A phenylalanine in the middle of a helix marks this site on an anti-anti-sigma factor from Amycolatopsis, with small polar residues on one side and charged loops on the other. The binder was an antibody Fv. Every structure and binding effect described here was computed, and none was measured.

Target sequence: MSTPFTTSLGEAPDGGRVLTLTGEIDLTNVEELRTALDLATRDVRPVTVDLTRVEYLDSSGLTSLFAYTDDHELRIVASSLLARVLNVSGLTQVADVTIVD

Starting Fv: VH: DVQLQESGPSLVKPSQTLSLTCSVTGDTNIFKKRSWIRKFPGNRLEYMGYVIGFDYTYYNPSLKSRISITRDTSKNQYYLDLNSVTTEDTATYYCANGPSAYWGQGTLVTVSA VL: DIVLTQSPATLSVTPGNSVSLSCRASQSVYYRLHWYQQKSHESPRLLIKFLSELISGIPSRFSGSGSGTDFTLSINSVETEDFGMYFCQQHDYFTRTFGGGTKLEIK

Predicted complex (target, then binder):
């Protein structure tokens, strides 16, 4: 039984690619996240990962985001709910992270 | 300049654990990927995995039941443990940093009875 | 799994001439294709990342091109220091693989 979350791939008005994640990310659903990240990043970079609707993100989710940090492949947008976990993990040092309130 | 140096045994018996150390100088940033790659006889290269940050890891699926990559940030070192080795694990082992732009000199490990 | 097939296995060239080394992927790897050089008695080094982005310090006689499944490393006017092994490499989250290599040698 996996924790439900949803992914959506879209475009920003400027044509940039956006992967939107909704819900909670943990070990039970992280393979779905990894598949979504691979699909989003396979043919363009950078990609914006929108975490503003993510309520929980554990170490497996963080590991998946770290896999795509080379050469700033990811830009990350998150709510203040996740700000501390993203900062403490060090993801803010290897990706462009923007916190929105 | 970033420098990486592998160290550990050059001979390991079958069924034992191969344990190697990579010492990193010139870069203490733990948010760079710390990788292990090996080169088999015949020039085939295999990416083994990495550690980044506070022990976030990725392992090649072909090895994930046998491999562990860990680190000691106070020593600026990271480690490879490969369990239950066979003669097919004989290879030159490299550690590498970042997007695999900086490699150590490599260390030959032979698995033989 | 993705397989990278490099050809030719060995390429003999007289210094001053230009060469092209081929890497073919069993399925599309899009832009995530990189090239490494390994000279005798040296560790591999990254030459080109993401198809065509030349690594700082690598001579401009090296260039990369291709798309999808077919990729080429070009060396314009080969110099004696260029002899050695050349590997292509691809990655995604679930796989990272190298090709079997091309040996570039003096004719």
């Amino acid at each position: 039984m996996s924790t439900p979350f949803t992914t959506s791939l879209g475009e920003a008005p400027d044509g940039g690619r956006v992967l939107t994640l909704t819900g909670e990310i943990d070990l039970t659903n992280v393979e779905e996240l990894r598949t979504a990240l691979d699909l989003a990043t396979r043919d363009v970079r950078p990609v914006t990962v929108d975490l503003t609707r993510v309520e929980y993100l554990d170490s497996s989710g963080l590991t998946s985001l770290f896999a795509y940090t080379d050469d700033h492949e990811l830009r990350i947008v998150a709510s203040s709910l996740l700000a501390r976990v993203l900062n403490v993990s060090g993801l803010t040092q290897v990706a462009d992270v923007t916190i929105v309130d | 300049d970033v420098q990486l140096q592998e160290s550990g045994p050059s001979l390991v018996k079958p069924s034992q654990t191969l344990s190697l150390t990579c010492s990193v100088t010139g870069d203490t940033n733990i948010f760079k990927k710390r990788s292990w790659i090996r080169k088999f006889p015949g020039n085939r290269l295999e990416y083994m995995g990495y550690v980044i940050g506070f022990d976030y890891t990725y392992y090649n699926p072909s090895l994930k039941s046998r491999i562990s990559i860990t680190r000691d940030t106070s020593k600026n070192q990271y480690y490879l443990d490969l369990n239950s080795v066979t003669t097919e694990d004989t290879a030159t082992y490299y550690c590498a940093n970042g997007p695999s732009a900086y490699w150590g000199q490599g260390t030959l490990v032979t698995v033989s009875a | 799994d993705i397989v990278l097939t490099q050809s030719p296995a060995t390429l003999s060239v007289t210094p001053g001439n230009s060469v092209s080394l081929s890497c073919r992927a069993s399925q599309s790897v899009y832009y995530r294709l990189h090239w490494y050089q390994q000279k005798s008695h040296e560790s591999p080094r990254l030459l080109i990342k993401f198809l065509s982005e030349l690594i700082s310090g690598i001579p401009s006689r090296f260039s990369g091109s291709g798309s999808g499944t077919d990729f080429t490393l070009s060396i314009n006017s080969v110099e004696t220091e260029d002899f050695g092994m050349y590997f292509c490499q691809q990655h995604d989250y679930f796989t990272r693989t190298f090709g079997g290599g091309t040996k570039l040698e003096i004719k």

Heavy- and light-chain residues carry the prefixes H: and L: and are numbered sequentially along each chain; target residues have no prefix. Initially, the heavy chain covered F66 and its surroundings, while the light chain reached R34, D38 and the loop around R42. Each design was compared with the template, the best sequence up to that point.

## Design 1: CDR-L3

L:Y93->I reduced predicted binding. The tyrosine had hydrogen-bonded to R34 and lain against S64, A67 and Y68, whereas the variant could not be placed reliably. Isoleucine is shorter and has no hydroxyl, so it probably could not span the same two helices.

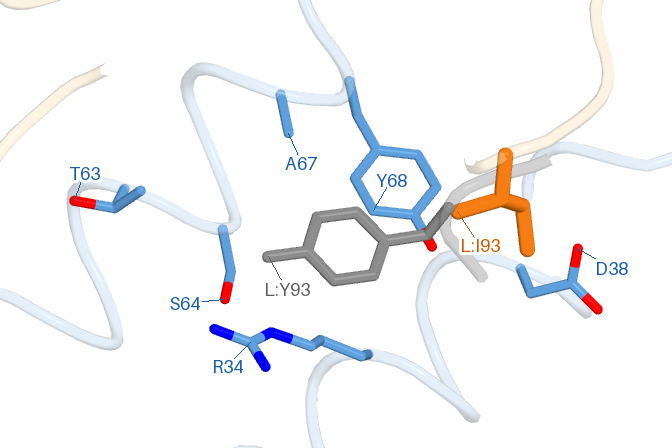
L:Y93->I near R34, S64, A67 and Y68, with the old side chain in gray, the new one in orange and target residues in blue. Throughout, dashed lines are the polar contacts of just the one model drawn; the text goes by what most predictions agree on, which may be fewer bonds.

## Design 2: CDR-H1

H:F31->Y underperformed by a wide margin in silico. The phenylalanine had rested against F66, S89, G90 and V94, and no dependable complex emerged with tyrosine. The added hydroxyl may have been hard to accommodate in this largely nonpolar patch.

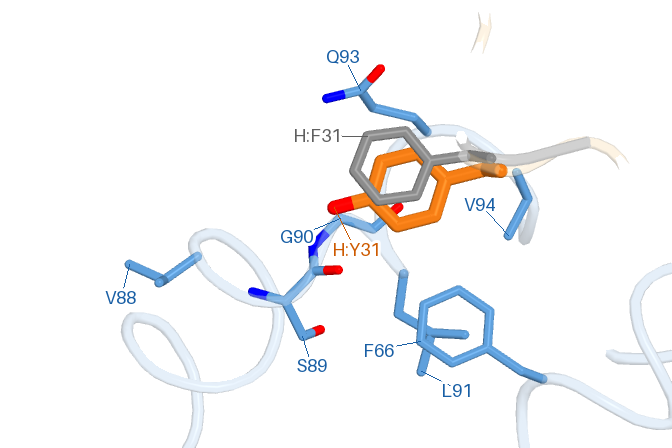
H:F31->Y near F66, S89, G90 and V94, with the variant overlaid on the template's pose.

## Design 3: CDR-L1

L:R32->D was expected to hurt binding severely. The arginine had formed a salt bridge with D38, hydrogen-bonded to the side chain and backbone of T41, and contacted R42. The variant's binding mode was uncertain, but a short acidic side chain would plausibly forfeit those bonds and repel D38.

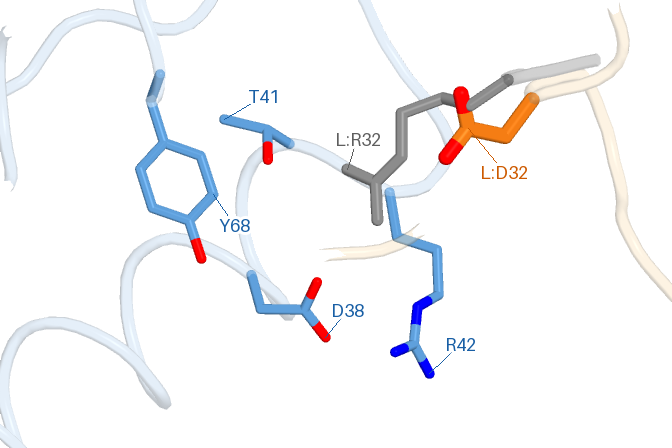
L:R32->D beside D38, T41 and R42.

## Design 4: CDR-L1

With L:V29->G/L:Y30->L/L:R32->Y, predicted binding fell sharply. L:V29 had made no consistent contact, L:Y30 had leaned on R42 and D43, and L:R32 had paired with D38. The model settled on no clear arrangement. Lost charge pairing and a more flexible loop were both possible causes.

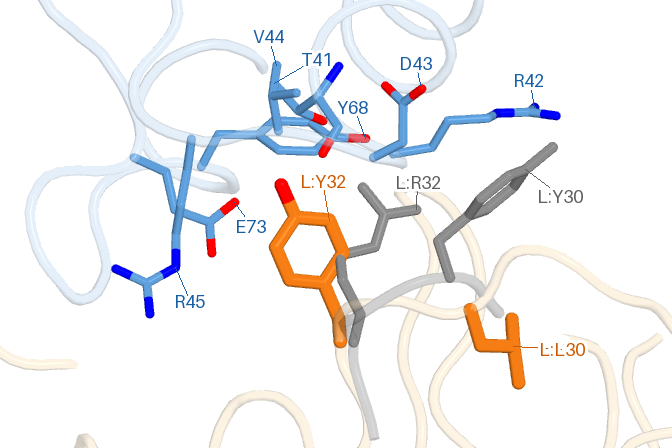
L:R32->Y and L:Y30->L near T41, R42 and D43, superimposed on the template's pose.

## Design 5: CDR-H2 and CDR-L1

H:F54->D/H:T57->G/L:R32->M was far inferior by the score. H:F54 had touched S89, while H:T57 had no regular partner. Methionine approaches the length of arginine but cannot form a salt bridge with D38. With the new pose unresolved, the loss could not be assigned to either chain.

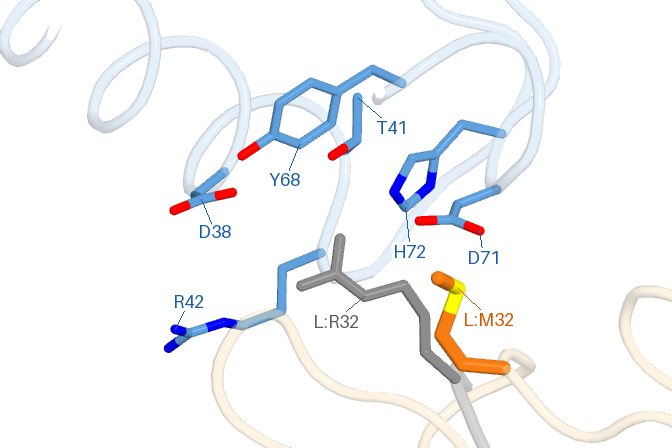
L:R32->M near D38, T41 and R42.

## Design 6: CDR-H2 and CDR-L1

H:F54->Y/H:Y56->N/L:R32->W greatly reduced predicted binding. The substitutions added a hydroxyl to the ring beside S89, removed the ring covering S59 and T63, and replaced the partner of D38 with a bulky neutral group. No reliable complex was obtained to distinguish these effects.

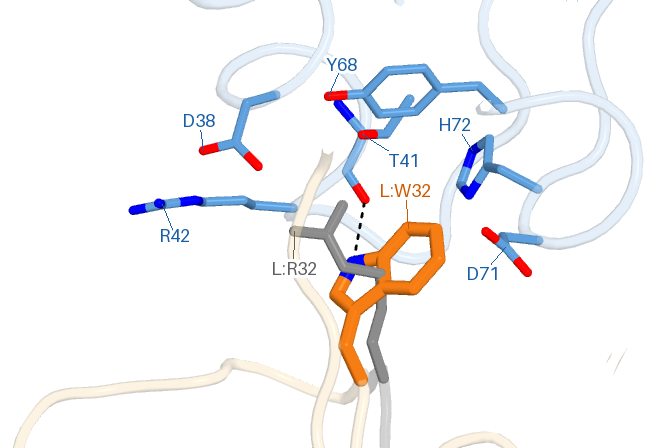
L:R32->W near D38, T41, R42 and Y68.

## Design 7: CDR-L1 and CDR-L3

L:V29->Q/L:R32->W/L:Y93->A strongly underperformed the template in silico. Although L:V29 lay outside the contacts, the other two positions had supplied the polar bonds to D38, T41 and R34. Removing these together may have destabilized the light-chain side of the interface, but the variant's placement was uncertain.

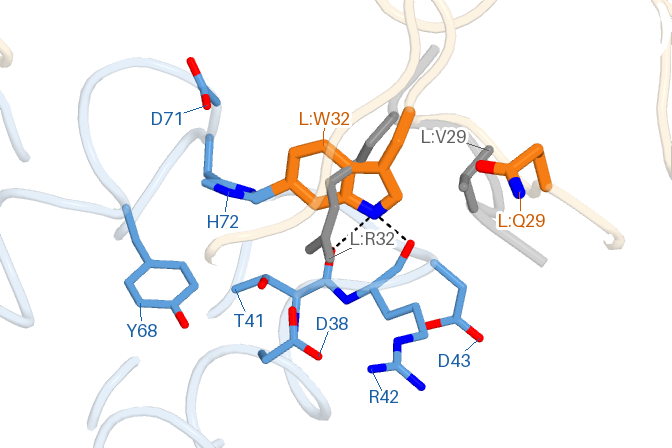
L:R32->W and L:V29->Q near D38, T41, R42 and D43.

## Design 8: CDR-L1

L:Y30->I was expected to hurt considerably. The tyrosine had contacted R42 and D43, and the isoleucine variant gave no trustworthy pose. A flat aromatic ring can lie along an arginine side chain, which a branched aliphatic group probably did less well. The starting sequence remained the template.

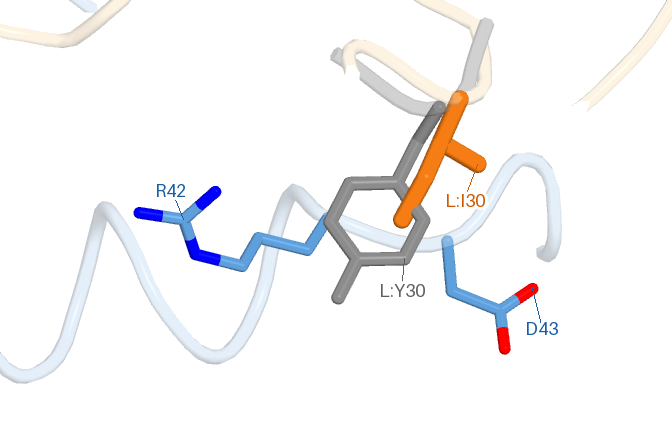
L:Y30->I beside R42 and D43.

## Design 9: CDR-H2

H:I52->A/H:Y56->F improved predicted binding, and this design became the template. Alanine only grazed F66, against which isoleucine had packed. Meanwhile, the ring at H:56 moved from S59 and T63 to L62, T63 and F66. A smaller neighbor and the loss of the hydroxyl may together have let it settle on this more hydrophobic surface, although neither substitution was tested alone.

Elsewhere, H:N29 gained a hydrogen bond to the Q93 backbone and L:Y30 gained one to R42. H:F31 left F66, and L:Y93 lost its bond to R34.

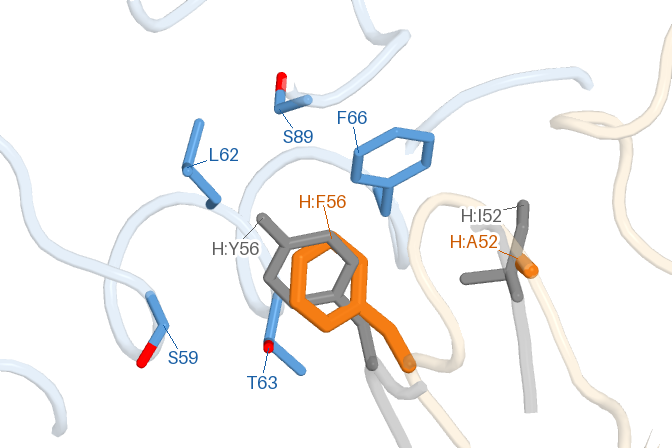
H:Y56->F and H:I52->A near S59, L62, T63 and F66.

## Design 10: CDR-L1

L:Y31->E markedly outperformed the template in silico and was carried forward. In that template, the tyrosine had contacted only D43. Glutamate kept this contact and formed a backbone-to-backbone hydrogen bond with R42. L:Y30 exchanged its hydrogen bond to R42 for contact with L39, and H:K33 gained a backbone hydrogen bond to D70.

The contacts did not fully explain the gain, since the new bond required no particular side chain and the carboxylate lay near the like-charged D43. The loop may simply have seated better without the ring.

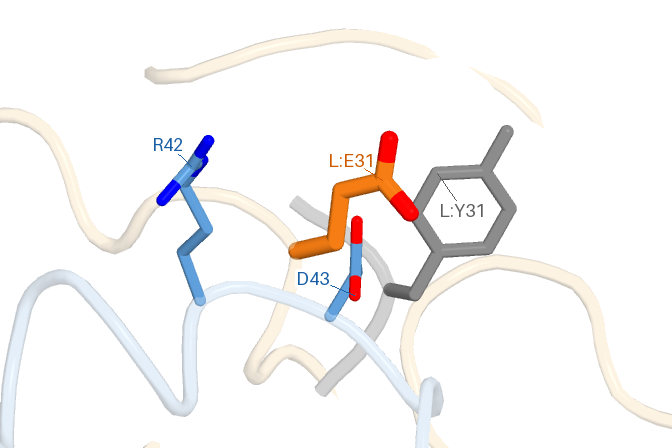
L:Y31->E beside R42 and D43.

## Design 11: CDR-H2 and CDR-H3

H:Y50->W/H:Y58->V/H:A101->R was superior by the score and became the template. Tyrosine at H:50 had scarcely reached A67, whereas the larger tryptophan lay against both F66 and A67. H:V58 brushed T63, and H:101 made no consistent contact before or after.

H:F56 also extended to S59 and L:Y93 to T63, and L:D92 no longer sat close to the like-charged D38. Fuller coverage of the F66 helix was a plausible explanation, but no substitution was isolated.

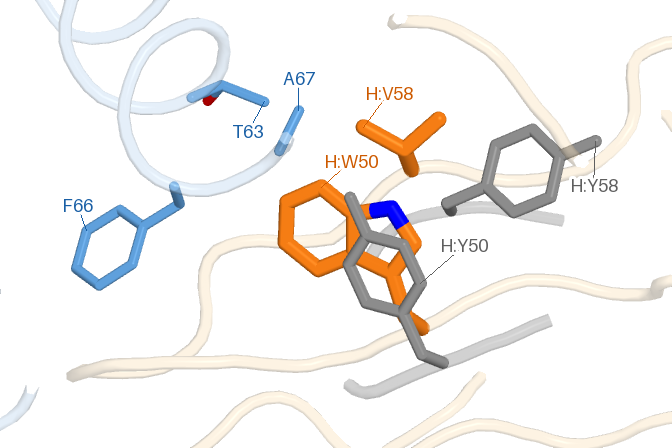
H:Y50->W and H:Y58->V near T63, F66 and A67.

## Design 12: CDR-H1, CDR-H2 and CDR-L3

H:K32->R/H:F54->L/L:Y93->G left predicted binding essentially unchanged, so the template was kept. Both residues at H:32 made only glancing contact with D70 and V94. Leucine at H:54 retained V88 and S89 but lost G90 and the backbone hydrogen bond to S89.

Glycine gave up nearly all the contacts of L:Y93, including a hydrogen bond to R34 that had reappeared in the template. However, L:F94 now reached S64 and A67, which may have compensated. The tyrosine thus appeared dispensable in this combination, despite the loss with isoleucine in the starting sequence.

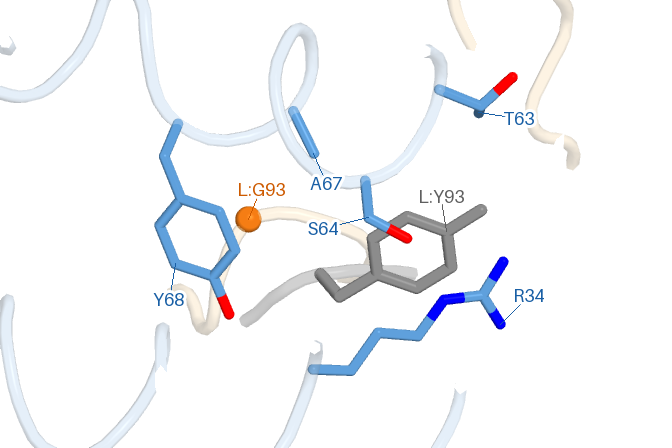
L:Y93->G near R34, T63, S64, A67 and Y68.

## Design 13: CDR-H1 and CDR-H2

Predicted binding was greatly reduced by H:K33->N/H:F56->I. The lysine had hydrogen-bonded to the backbones of A67 and T69 and formed a salt bridge with D71. Asparagine bonded to D70 and the F66 backbone instead, but offered no charge to this acidic loop, and L:R96 switched its salt bridge from D71 to D70.

Isoleucine at H:56 kept T63 and F66 while losing S59, L62 and S89. Either the missing charge or the smaller hydrophobic footprint could have been responsible.

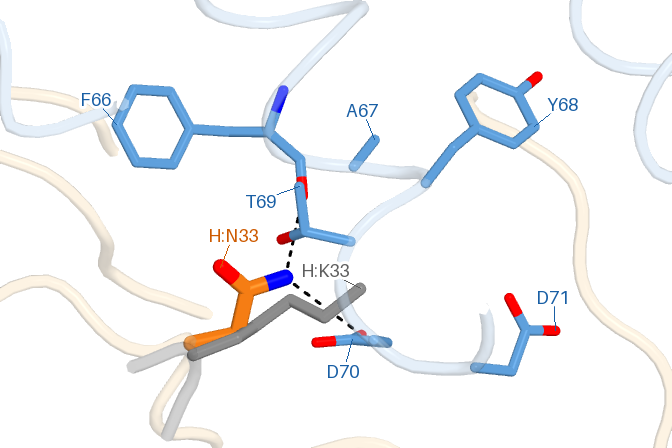
H:K33->N near F66, A67, T69, D70 and D71.

## Design 14: CDR-H2 and CDR-L3

H:W50->F/H:G53->Y/L:Y93->Q was much inferior by the score. Phenylalanine at H:50 no longer reached F66 or A67, and glutamine at L:93 retained only the backbone hydrogen bond to Y68. The new H:Y53 contacted S89, but H:A52 lost F66, H:F54 lost its backbone bond to S89, and H:F56 lost S59.

This pattern suggested that a bulky ring in place of glycine had displaced CDR-H2, although the other two substitutions may have contributed.

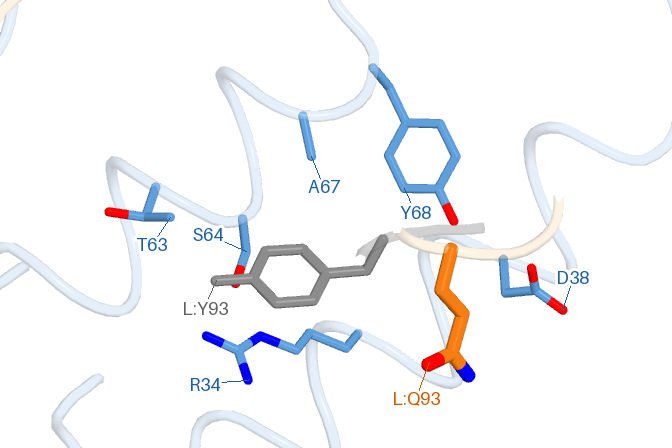
L:Y93->Q near R34, T63, S64, A67 and Y68.

## Design 15: CDR-L1

L:R32->Y underperformed in silico and was not retained. Tyrosine hydrogen-bonded to T41 and to the backbones of D38 and R42, and contacted R42 and H72, but the salt bridge with D38 was gone. L:Y30 also lost L39, and H:K33 shifted its salt bridge from D71 to D70. Neutral hydrogen bonds apparently did not replace the charge pair, consistent with the losses in all other designs lacking this arginine.

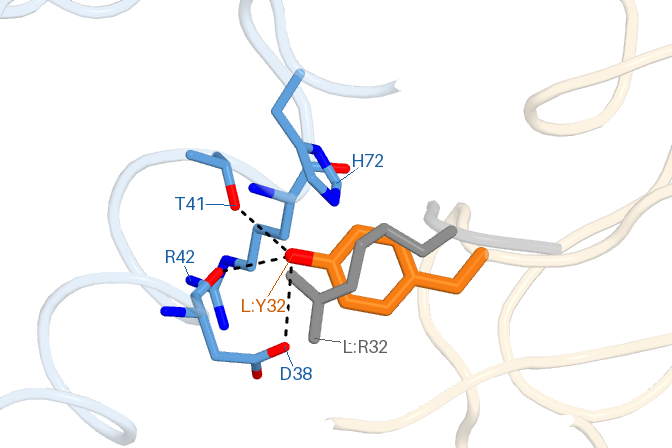
L:R32->Y beside D38, T41, R42 and H72.

## The resulting Fv and its site

Design 11 was the best overall. It carried H:Y50->W/H:I52->A/H:Y56->F/H:Y58->V/H:A101->R/L:Y31->E, had a confidently modelled interface, and far outperformed the starting Fv in silico.

Final Fv: VH: DVQLQESGPSLVKPSQTLSLTCSVTGDTNIFKKRSWIRKFPGNRLEYMGWVAGFDFTVYNPSLKSRISITRDTSKNQYYLDLNSVTTEDTATYYCANGPSRYWGQGTLVTVSA VL: DIVLTQSPATLSVTPGNSVSLSCRASQSVYERLHWYQQKSHESPRLLIKFLSELISGIPSRFSGSGSGTDFTLSINSVETEDFGMYFCQQHDYFTRTFGGGTKLEIK

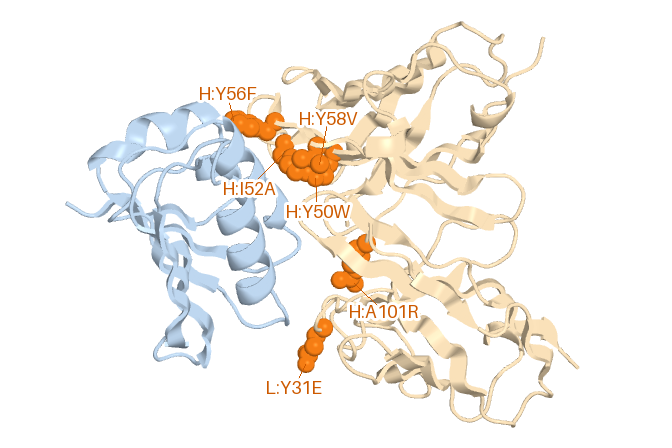
The final complex, with the target in pale blue, the binder in pale orange and side chains that differ from the start as orange spheres.

The predictions favored hydrophobic cover over L62, T63, F66 and A67, supplied by large aromatics at H:50 and H:56 alongside small residues at H:52 and H:53, although these positions were only varied in combination. They also favored positive charges facing the acidic residues, most clearly L:R32 at D38, with H:K33 and L:R96 at D71 less directly supported. Along the R42 loop, tyrosine was preferred to isoleucine at L:30, and glutamate to tyrosine at L:31. L:Y93 and H:F54 contributed contacts but were replaceable in one combination.

The changes to avoid, by these predictions, were an acidic or neutral residue at L:32, isoleucine at L:30 or L:93, and an added hydroxyl at H:31, the last three as tested in the starting Fv. Shrinking the aromatics over F66, removing the charge at H:33 and crowding H:53 were also disfavored, though only alongside other substitutions.